# Antibody replacements against a Caenorhabditis nigoni DUF38 protein

The target, a DUF38 domain-containing protein from Caenorhabditis nigoni (possibly a single domain of it): MDSRKLEELDFHGLQKVLDFSEISKMDQWKSAKTLQISNFVKNVPVESLIHFNLIKMELFEVSLEMILSLKEAFLRSPHMMNYEINYRKSDAEEHLVELFGEDFELESLWYFGIPGNLENVILFGFFSNFIVFERISRNMVPIGARIL

The starting antibody Fv: VH: QVQLPESGPRLVKPSETLSLTCSVSGESINNPGRIWTWIRQHPGKGLEWIGNIINGRFSLYSPSLKTRLTISIDTSKNQFYLRLNSATAADTAVYYCARFSILKTPSGQKSRGIDVWGQGTTVTVSS VL: DIVMTQSPLSLPVTPGEPASISCRSSQSVVDFKRRNLLDWYLQKPGQSPQLLIYLASNRASGVPDRFSGSGSGTYFTLKISRVEAEDVGVYYCMQNKLGVITFGQGTKVEIK

Computed backbone of the complex, before any changes:
Amino acid sequence: MDSRKLEELDFHGLQKVLDFSEISKMDQWKSAKTLQISNFVKNVPVESLIHFNLIKMELFEVSLEMILSLKEAFLRSPHMMNYEINYRKSDAEEHLVELFGEDFELESLWYFGIPGNLENVILFGFFSNFIVFERISRNMVPIGARIL
Amino acid sequence: QVQLPESGPRLVKPSETLSLTCSVSGESINNPGRIWTWIRQHPGKGLEWIGNIINGRFSLYSPSLKTRLTISIDTSKNQFYLRLNSATAADTAVYYCARFSILKTPSGQKSRGIDVWGQGTTVTVSS
Amino acid sequence: DIVMTQSPLSLPVTPGEPASISCRSSQSVVDFKRRNLLDWYLQKPGQSPQLLIYLASNRASGVPDRFSGSGSGTYFTLKISRVEAEDVGVYYCMQNKLGVITFGQGTKVEIK
């Protein structure tokens, strides 16, 4: 890890798999605002992630439970801006339309309204090898897309 | 009429970076319902997907190329780009840029697929 | 990764006769909206590919009605009811589930 006490953490050039329980105890982890990890990480509780503004990381699994937890955290926490998480497997794929309704057009994209907020929505995307949550301006929602 | 000319060096030396540009003409690269795509075809072989840029923001890559590959977009120039690091002779191919889109017909039906292809540009990786 | 497997890889044809190409996926290509995310493309000699069939069974604009697609889930068929000389080229099936694209190996259709 070559990050300092800054608003950003960046892990690279390390072994193939990092154990989250060790790195999440670091003072740098708790104080950082941006996380970028190029290695696979395991044993990740969502609660350890929600202080970051920006995440780019890779997990072995992204569960439906994790997706629902991240959605709820984005709705409550205005500082969460963009989380991009690569994954190898997920149990969520077959449940998303039942839970969120039809996705927008080409790809598995959904737009969630934020209670009491007229300026922003939460974009959620579910792709074959990564997911994205992003806080976007409401005027960036395509014409014809539903805001849930 | 939408056109997608590819451009860039036709000869690349081994270990150097293969870089291509797709210039989108006839529409804005920001139009919704579009996925901008790179596809290649090795000599005598079939089509191979390289990667996409989705919603102008999210890049997806073929797993076999992911570690060497960057796809990016410049909306002010109406262009998107392919950058493939550490080129080898195995990267010799015809490279296409393409548009994956949803289009409504006059009857209101929706078509879906890769509906616009560039002409293709041959890139040779050789000493 | 979803692997797309075409059969046959080479298909010599006589003009006026029917032709059939199959495509099998290693996993279902059905999306959450119950659509079959399976396309067929034709690459005529010396040309860029062109879309023939989208969502398994819909003909793209300008595609003659002698082309038809069928199938669901993991097995799909492209049929040409009466082959014409202009139909020669390489046919590809393609899946696009969840933003990732995979082509079949291609089926070369040529006149006997």

H: and L: mark the binder's heavy and light chains, each numbered sequentially; residues without a prefix belong to the target. The site combines acidic loop residues, including Glu102, Asp103, Glu105 and Glu107, with nonpolar ones such as Leu106, Leu123, Phe127, Phe130 and Val132.

Nothing here has been assayed: all structures and effects on binding are a model's predictions. Each mutant is compared with the template, the best design up to that point.

## H:p.Ile54Lys

H:Ile54, in CDR-H2, rests against Phe127. What happens when lysine takes its place?

The modelled interaction gets weaker, and the template stays. The mutant cannot be placed reliably on the target, so its contacts are unknown. A charged, flexible side chain is probably a poor partner for the aromatic ring.

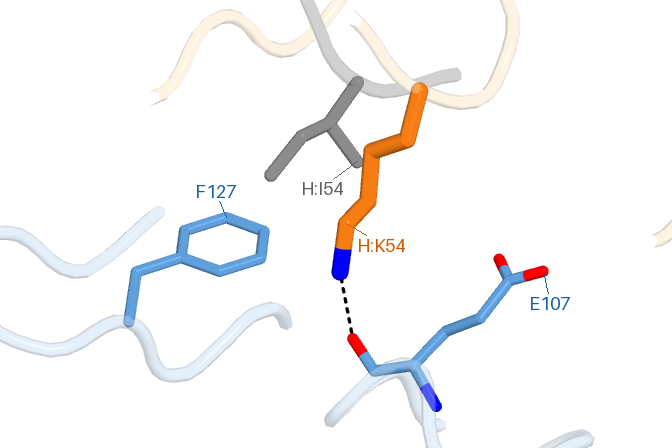
H:p.Ile54Lys near Glu107 and Phe127, with the old side chain gray, the new one orange and target residues blue. Only one of the repeated predictions is pictured each time, with dashes for its possible hydrogen bonds; the text counts only contacts that most of the models share.

## H:p.Ile35Thr and L:p.Phe32Ser

H:Ile35 in CDR-H1 grazes Glu107, while L:Phe32 in CDR-L1 lies against Glu93, Val97 and Trp110. How do smaller, polar residues fare?

The modelled interaction gets stronger, and this mutant becomes the template. H:Thr35 makes no lasting contact, and L:Ser32 meets Glu94. A hydroxyl may suit this acidic helix better than a bulky ring, but neither replacement is tested alone.

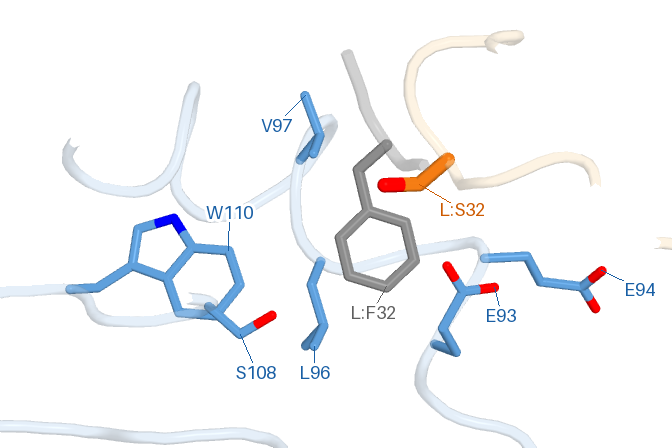
L:p.Phe32Ser beside Glu93, Glu94, Val97 and Trp110.

## H:p.Asn55Gln and H:p.Phe58Asp

In CDR-H2, H:Asn55 hydrogen-bonds to Glu107 and touches Leu109; H:Phe58 sits against Leu109, Leu123, Phe127 and Val132. What do a longer amide and a carboxylate do here?

The mutant is far less likely to bind, by the model, and is dropped. No dependable pose emerges. Putting a charge into a nonpolar cluster is the likeliest cost, though glutamine may also disturb the hydrogen bond.

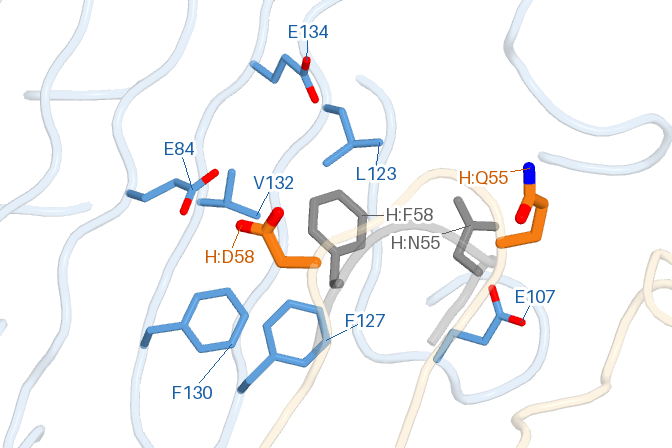
H:p.Phe58Asp and H:p.Asn55Gln, overlaid on the template's pose, near Glu107, Leu123, Phe127 and Val132.

## H:p.Ile54Trp and H:p.Tyr61Asp

H:Ile54 now contacts Glu107 and Phe127, while H:Tyr61, also in CDR-H2, has no consistent partner. What follows from tryptophan and aspartate?

The modelled interaction is essentially unchanged, so the template stands. H:Trp54 keeps both neighbours and hydrogen-bonds to the Glu107 backbone. H:Asp61 and L:Lys97 use their backbones to bond to Asn129 and Ser128, respectively. Contacts with Phe104, Leu106 and Leu109 are lost elsewhere, perhaps cancelling the gains.

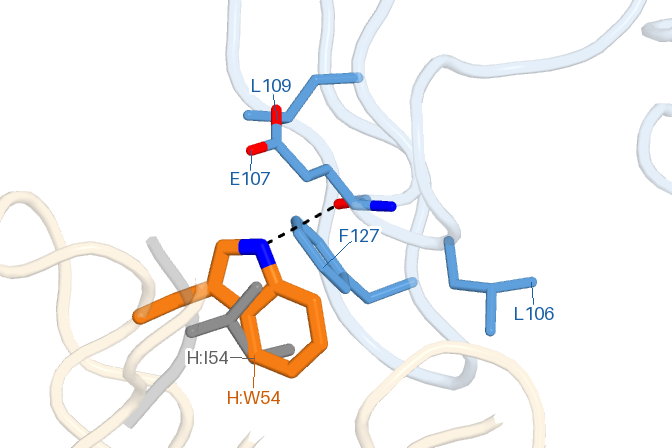
H:p.Ile54Trp with Leu106, Glu107, Leu109 and Phe127.

## H:p.Pro32Leu and H:p.Arg112Trp

H:Pro32 in CDR-H1 touches Phe104. H:Arg112 in CDR-H3 leans on Leu106 and hydrogen-bonds to its backbone. How does a more hydrophobic pair compare?

The modelled interaction weakens, and the template is kept. H:Leu32 reaches Pro142 as well as Phe104, but H:Trp112 only brushes Leu106 and Glu107. The rigid indole may fit less well than a flexible cation; losing proline could also loosen CDR-H1.

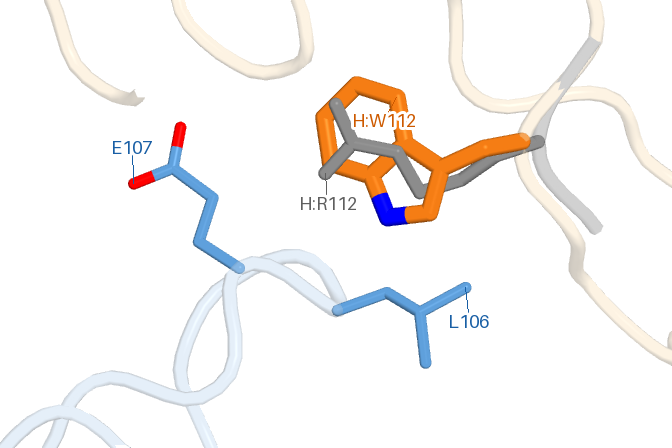
H:p.Arg112Trp near Leu106 and Glu107, with the old binder overlaid on the new pose.

## L:p.Val100Arg

L:Val100, in CDR-L3, makes only glancing contact with Ser128. What does arginine change?

This mutant is more likely to bind, by the model, and takes over as template. L:Arg100 hydrogen-bonds to Ser128. Its length and polar tip plausibly let it engage a loop that valine scarcely reaches.

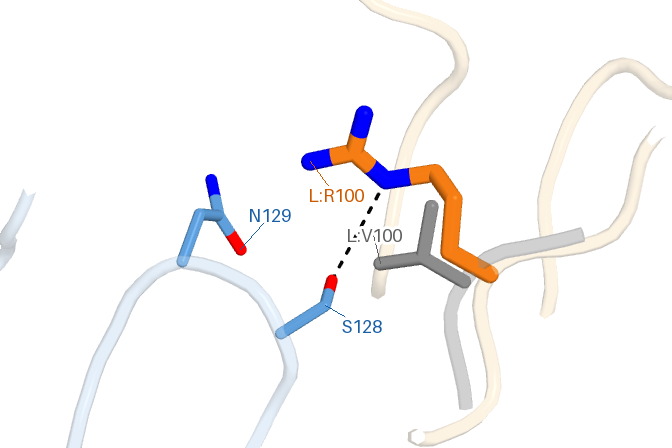
L:p.Val100Arg beside Ser128 and Asn129.

## H:p.Leu60Tyr

H:Leu60 in CDR-H2 nestles against Phe127 and Phe130. How does tyrosine fare between these rings?

The modelled interaction gets much weaker, and leucine stays. H:Tyr60 retains Phe130 but loses Phe127, and L:Lys33 no longer lies against Glu102. The spot seems shaped for a compact, branched side chain.

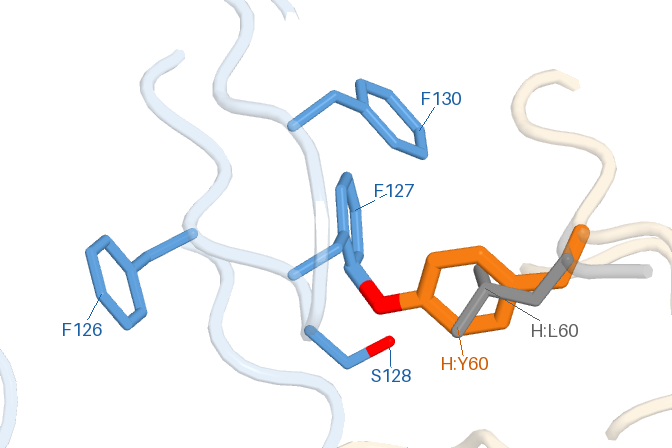
H:p.Leu60Tyr near Phe126, Phe127, Ser128 and Phe130.

## H:p.Arg34His and H:p.Leu60Asn

H:Arg34 in CDR-H1 skims Glu107, and H:Leu60 contacts Phe127 and Phe130. What about histidine and asparagine?

By the model, binding becomes less likely, so neither is kept. H:His34 still skims Glu107, while H:Asn60 only grazes Ser128, Asn129 and Phe130. L:Arg100 settles against Ser128, but H:Arg112 leaves Leu106. Asparagine is roughly leucine's size, suggesting that position 60 also needs nonpolar character, although histidine may share the blame.

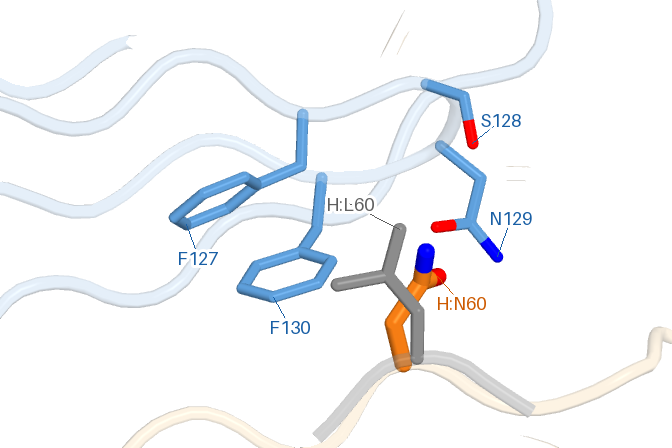
H:p.Leu60Asn with Phe127, Ser128, Asn129 and Phe130.

## H:p.Phe58Pro and L:p.Arg100Leu

H:Phe58 fills the cluster around Leu123 and Phe127, and L:Arg100 bonds to Ser128. What do proline and leucine bring?

The modelled interaction gets weaker; the template holds. H:Pro58 touches only Leu123, and L:Leu100 meets Ser128 and Asn129 without a hydrogen bond. H:Arg57 gains contacts, including a salt bridge to Glu107, but H:Pro32, H:Gly33 and H:Ile54 lose some. Proline probably covers too little of the cluster and may reshape the loop.

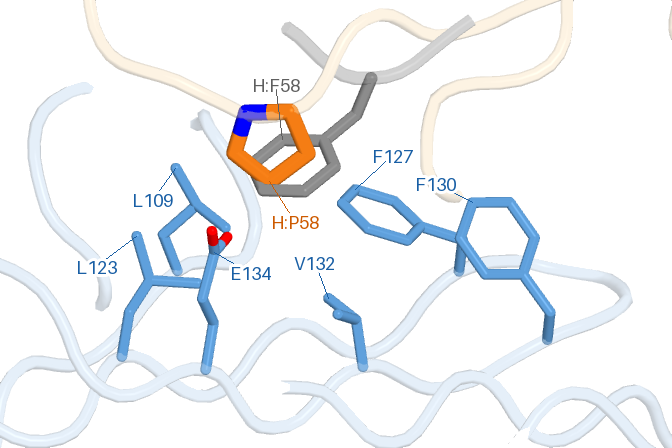
H:p.Phe58Pro among Leu109, Leu123, Phe127 and Val132.

## L:p.Lys33Trp

L:Lys33 in CDR-L1 lies along Val97 and Glu102 and forms salt bridges with Glu102 and Asp103. What is the effect of tryptophan?

The mutant is less likely to bind, by the model, and lysine remains. L:Trp33 preserves the packing but cannot form the salt bridges. New contacts from L:Ser32 to Val97 and L:Lys97 to Glu93 apparently fail to offset the missing charge.

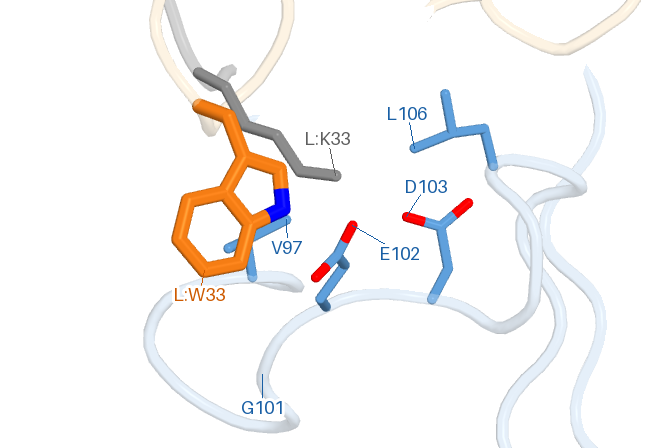
L:p.Lys33Trp near Val97, Glu102 and Asp103.

## H:p.Ile102Asn and L:p.Arg35Met

H:Ile102 in CDR-H3 touches Glu105 and Leu106; L:Arg35 in CDR-L1 also touches Leu106. How do asparagine and methionine perform?

A weaker modelled interaction leaves the template in place. H:Asn102 stays against Glu105 and hydrogen-bonds to its backbone, while L:Met35 has no stable partner. Other light-chain contacts shift too. Both positions let go of Leu106, which probably costs more than the new bond returns.

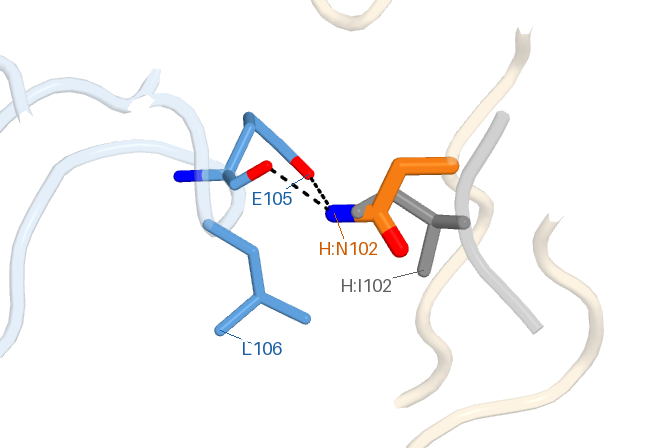
H:p.Ile102Asn beside Glu105 and Leu106.

## H:p.Ser111Trp and L:p.Arg100Tyr

H:Ser111 in CDR-H3 brushes Leu106, and L:Arg100 hydrogen-bonds to Ser128. What happens with aromatics at both?

Binding is less likely, by the model, and the pair is discarded. H:Trp111 still only brushes Leu106; L:Tyr100 lies against Phe127 and Ser128 without the bond. H:Arg112 and L:Leu98 gain contacts, while H:Pro32, H:Ile54 and H:Phe58 lose some. The added bulk may displace the heavy-chain loops.

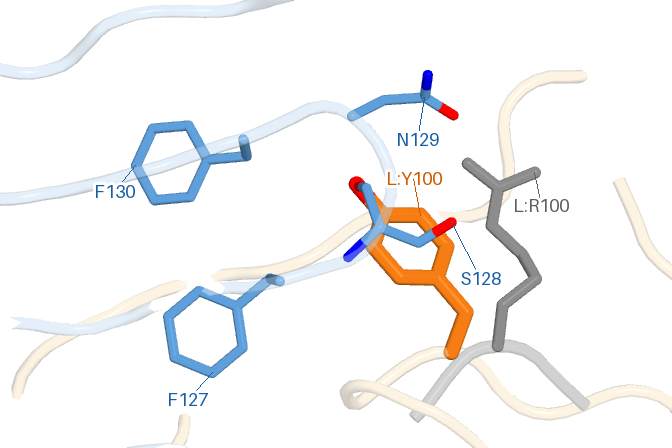
L:p.Arg100Tyr with Phe127, Ser128, Asn129 and Phe130.

## H:p.Ser59Leu and L:p.Leu98Phe

H:Ser59 in CDR-H2 grazes Phe130. L:Leu98 in CDR-L3 sits against Glu93, Phe126 and Ser128. How do larger nonpolar residues do?

The modelled interaction weakens sharply, and the template is retained. Both new residues keep the old partners, and only L:Ser32's contact with Glu94 disappears. The contacts do not explain so large a drop.

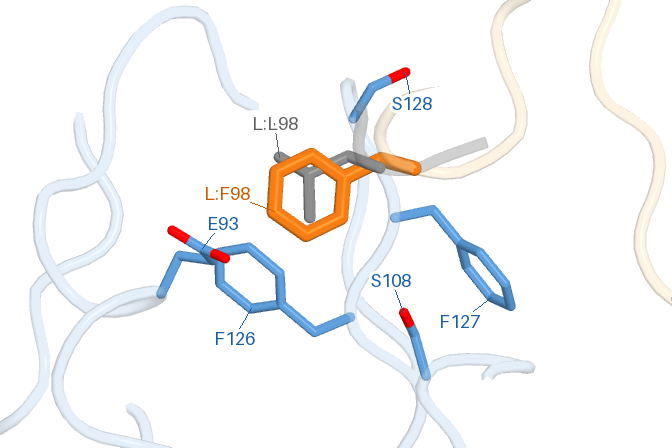
L:p.Leu98Phe near Glu93, Phe126 and Ser128.

## H:p.Arg57Lys and L:p.Leu98Ile

H:Arg57 in CDR-H2 forms a salt bridge with Glu134, and L:Leu98 contacts Glu93, Phe126 and Ser128. What comes of two conservative replacements?

The model makes this mutant less likely to bind, so it is set aside. H:Lys57 keeps the salt bridge. L:Ile98 keeps Glu93 and Phe126 but loses Ser128, which L:Arg100 now leans on. Leucine's exact shape may matter, though the lysine could also contribute.

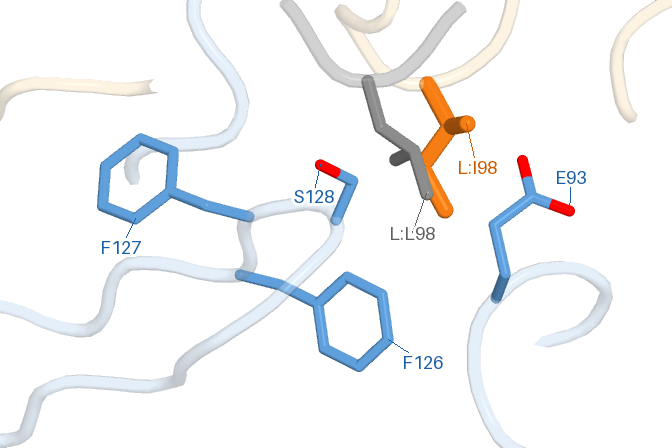
L:p.Leu98Ile beside Glu93, Phe126 and Ser128.

## H:p.Ser101Gly and H:p.Arg112Lys

In CDR-H3, H:Ser101 has no regular target contact. H:Arg112 rests on Leu106 and, in this template, hydrogen-bonds to the Glu105 backbone. What do glycine and lysine do?

The modelled interaction gets stronger, and the mutant is the new template. H:Gly101 stays clear of the target, and H:Lys112 keeps Leu106 without the hydrogen bond. The contacts offer no explanation for the gain; the loop may settle more easily, through either replacement.

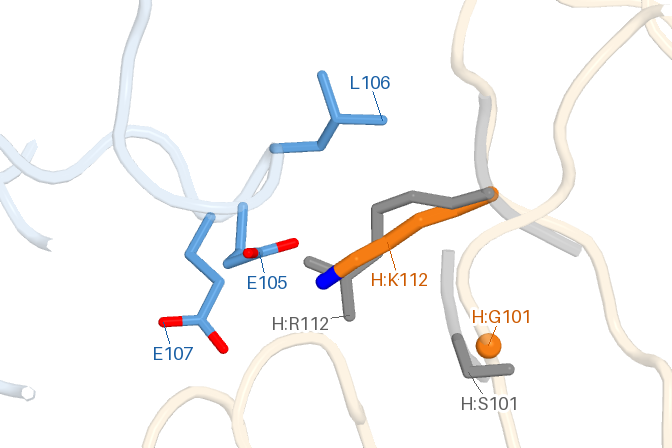
H:p.Arg112Lys and H:p.Ser101Gly near Glu105, Leu106 and Glu107.

## H:p.Ile54Phe and H:p.Lys110Phe

H:Ile54 contacts Glu107 and Phe127. H:Lys110 in CDR-H3 forms a salt bridge with Glu105 and touches Leu106. How does phenylalanine fare at both?

The modelled interaction gets weaker, and the template stays. H:Phe54 keeps only Phe127, and H:Phe110 merely rests on Glu105. Despite new contacts elsewhere, H:Gly33 and H:Asn55 lose their hydrogen bonds to Glu107, and H:Pro32 leaves Phe104. Losing the polar links to this acidic loop is a plausible cause.

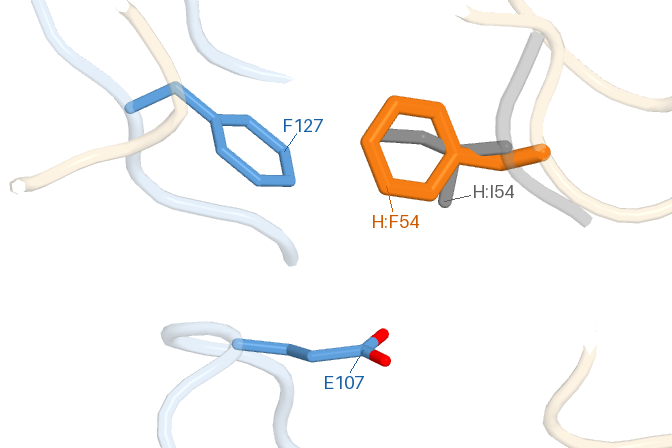
H:p.Ile54Phe near Glu107 and Phe127, with the old binder overlaid on the new pose.

## The resulting design

The best design carries H:p.Ile35Thr, H:p.Ser101Gly, H:p.Arg112Lys, L:p.Phe32Ser and L:p.Val100Arg. By the model, it is far more likely to bind than the starting Fv, though the predicted interface is only moderately certain.

Its sequence: VH: QVQLPESGPRLVKPSETLSLTCSVSGESINNPGRTWTWIRQHPGKGLEWIGNIINGRFSLYSPSLKTRLTISIDTSKNQFYLRLNSATAADTAVYYCARFGILKTPSGQKSKGIDVWGQGTTVTVSS VL: DIVMTQSPLSLPVTPGEPASISCRSSQSVVDSKRRNLLDWYLQKPGQSPQLLIYLASNRASGVPDRFSGSGSGTYFTLKISRVEAEDVGVYYCMQNKLGRITFGQGTKVEIK

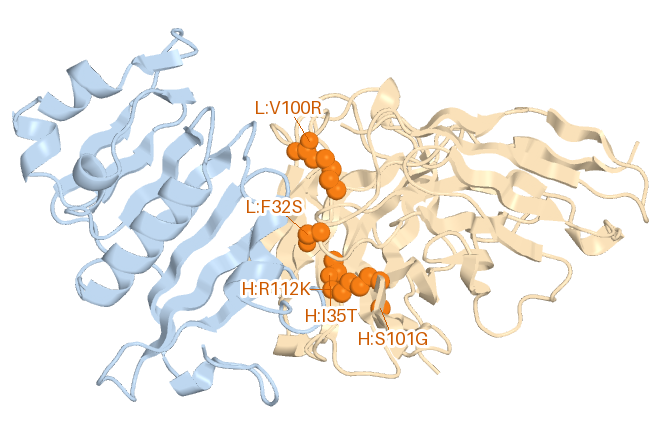
The whole final complex, with the target pale blue, the binder pale orange and side chains that differ from the start as orange spheres.

## What this target wants

The predictions favor nonpolar side chains of the right shape around Phe127: H:Ile54, H:Leu60 and H:Phe58, which also covers Leu109, Leu123 and Val132. Nearby, L:Leu98 suits Phe126, and H:Ile102 covers Leu106 alongside H:Lys112.

They also favor positive charge facing the acidic surface: L:Lys33 at Glu102 and Asp103, H:Lys110 at Glu105, and H:Arg57 at Glu134. H:Asn55 and the H:Gly33 backbone hydrogen-bond to Glu107. Arginine is preferred at L:100, although its bond to Ser128 is not evident in the final model. Small residues at L:32, H:35 and H:101 accompany gains, but only as parts of paired replacements.

The predictions argue against charged or polar residues in the nonpolar cluster, tyrosine at H:60, and trading a salt-bridging lysine for an aromatic ring. No mutant that introduces an aromatic side chain improves predicted binding.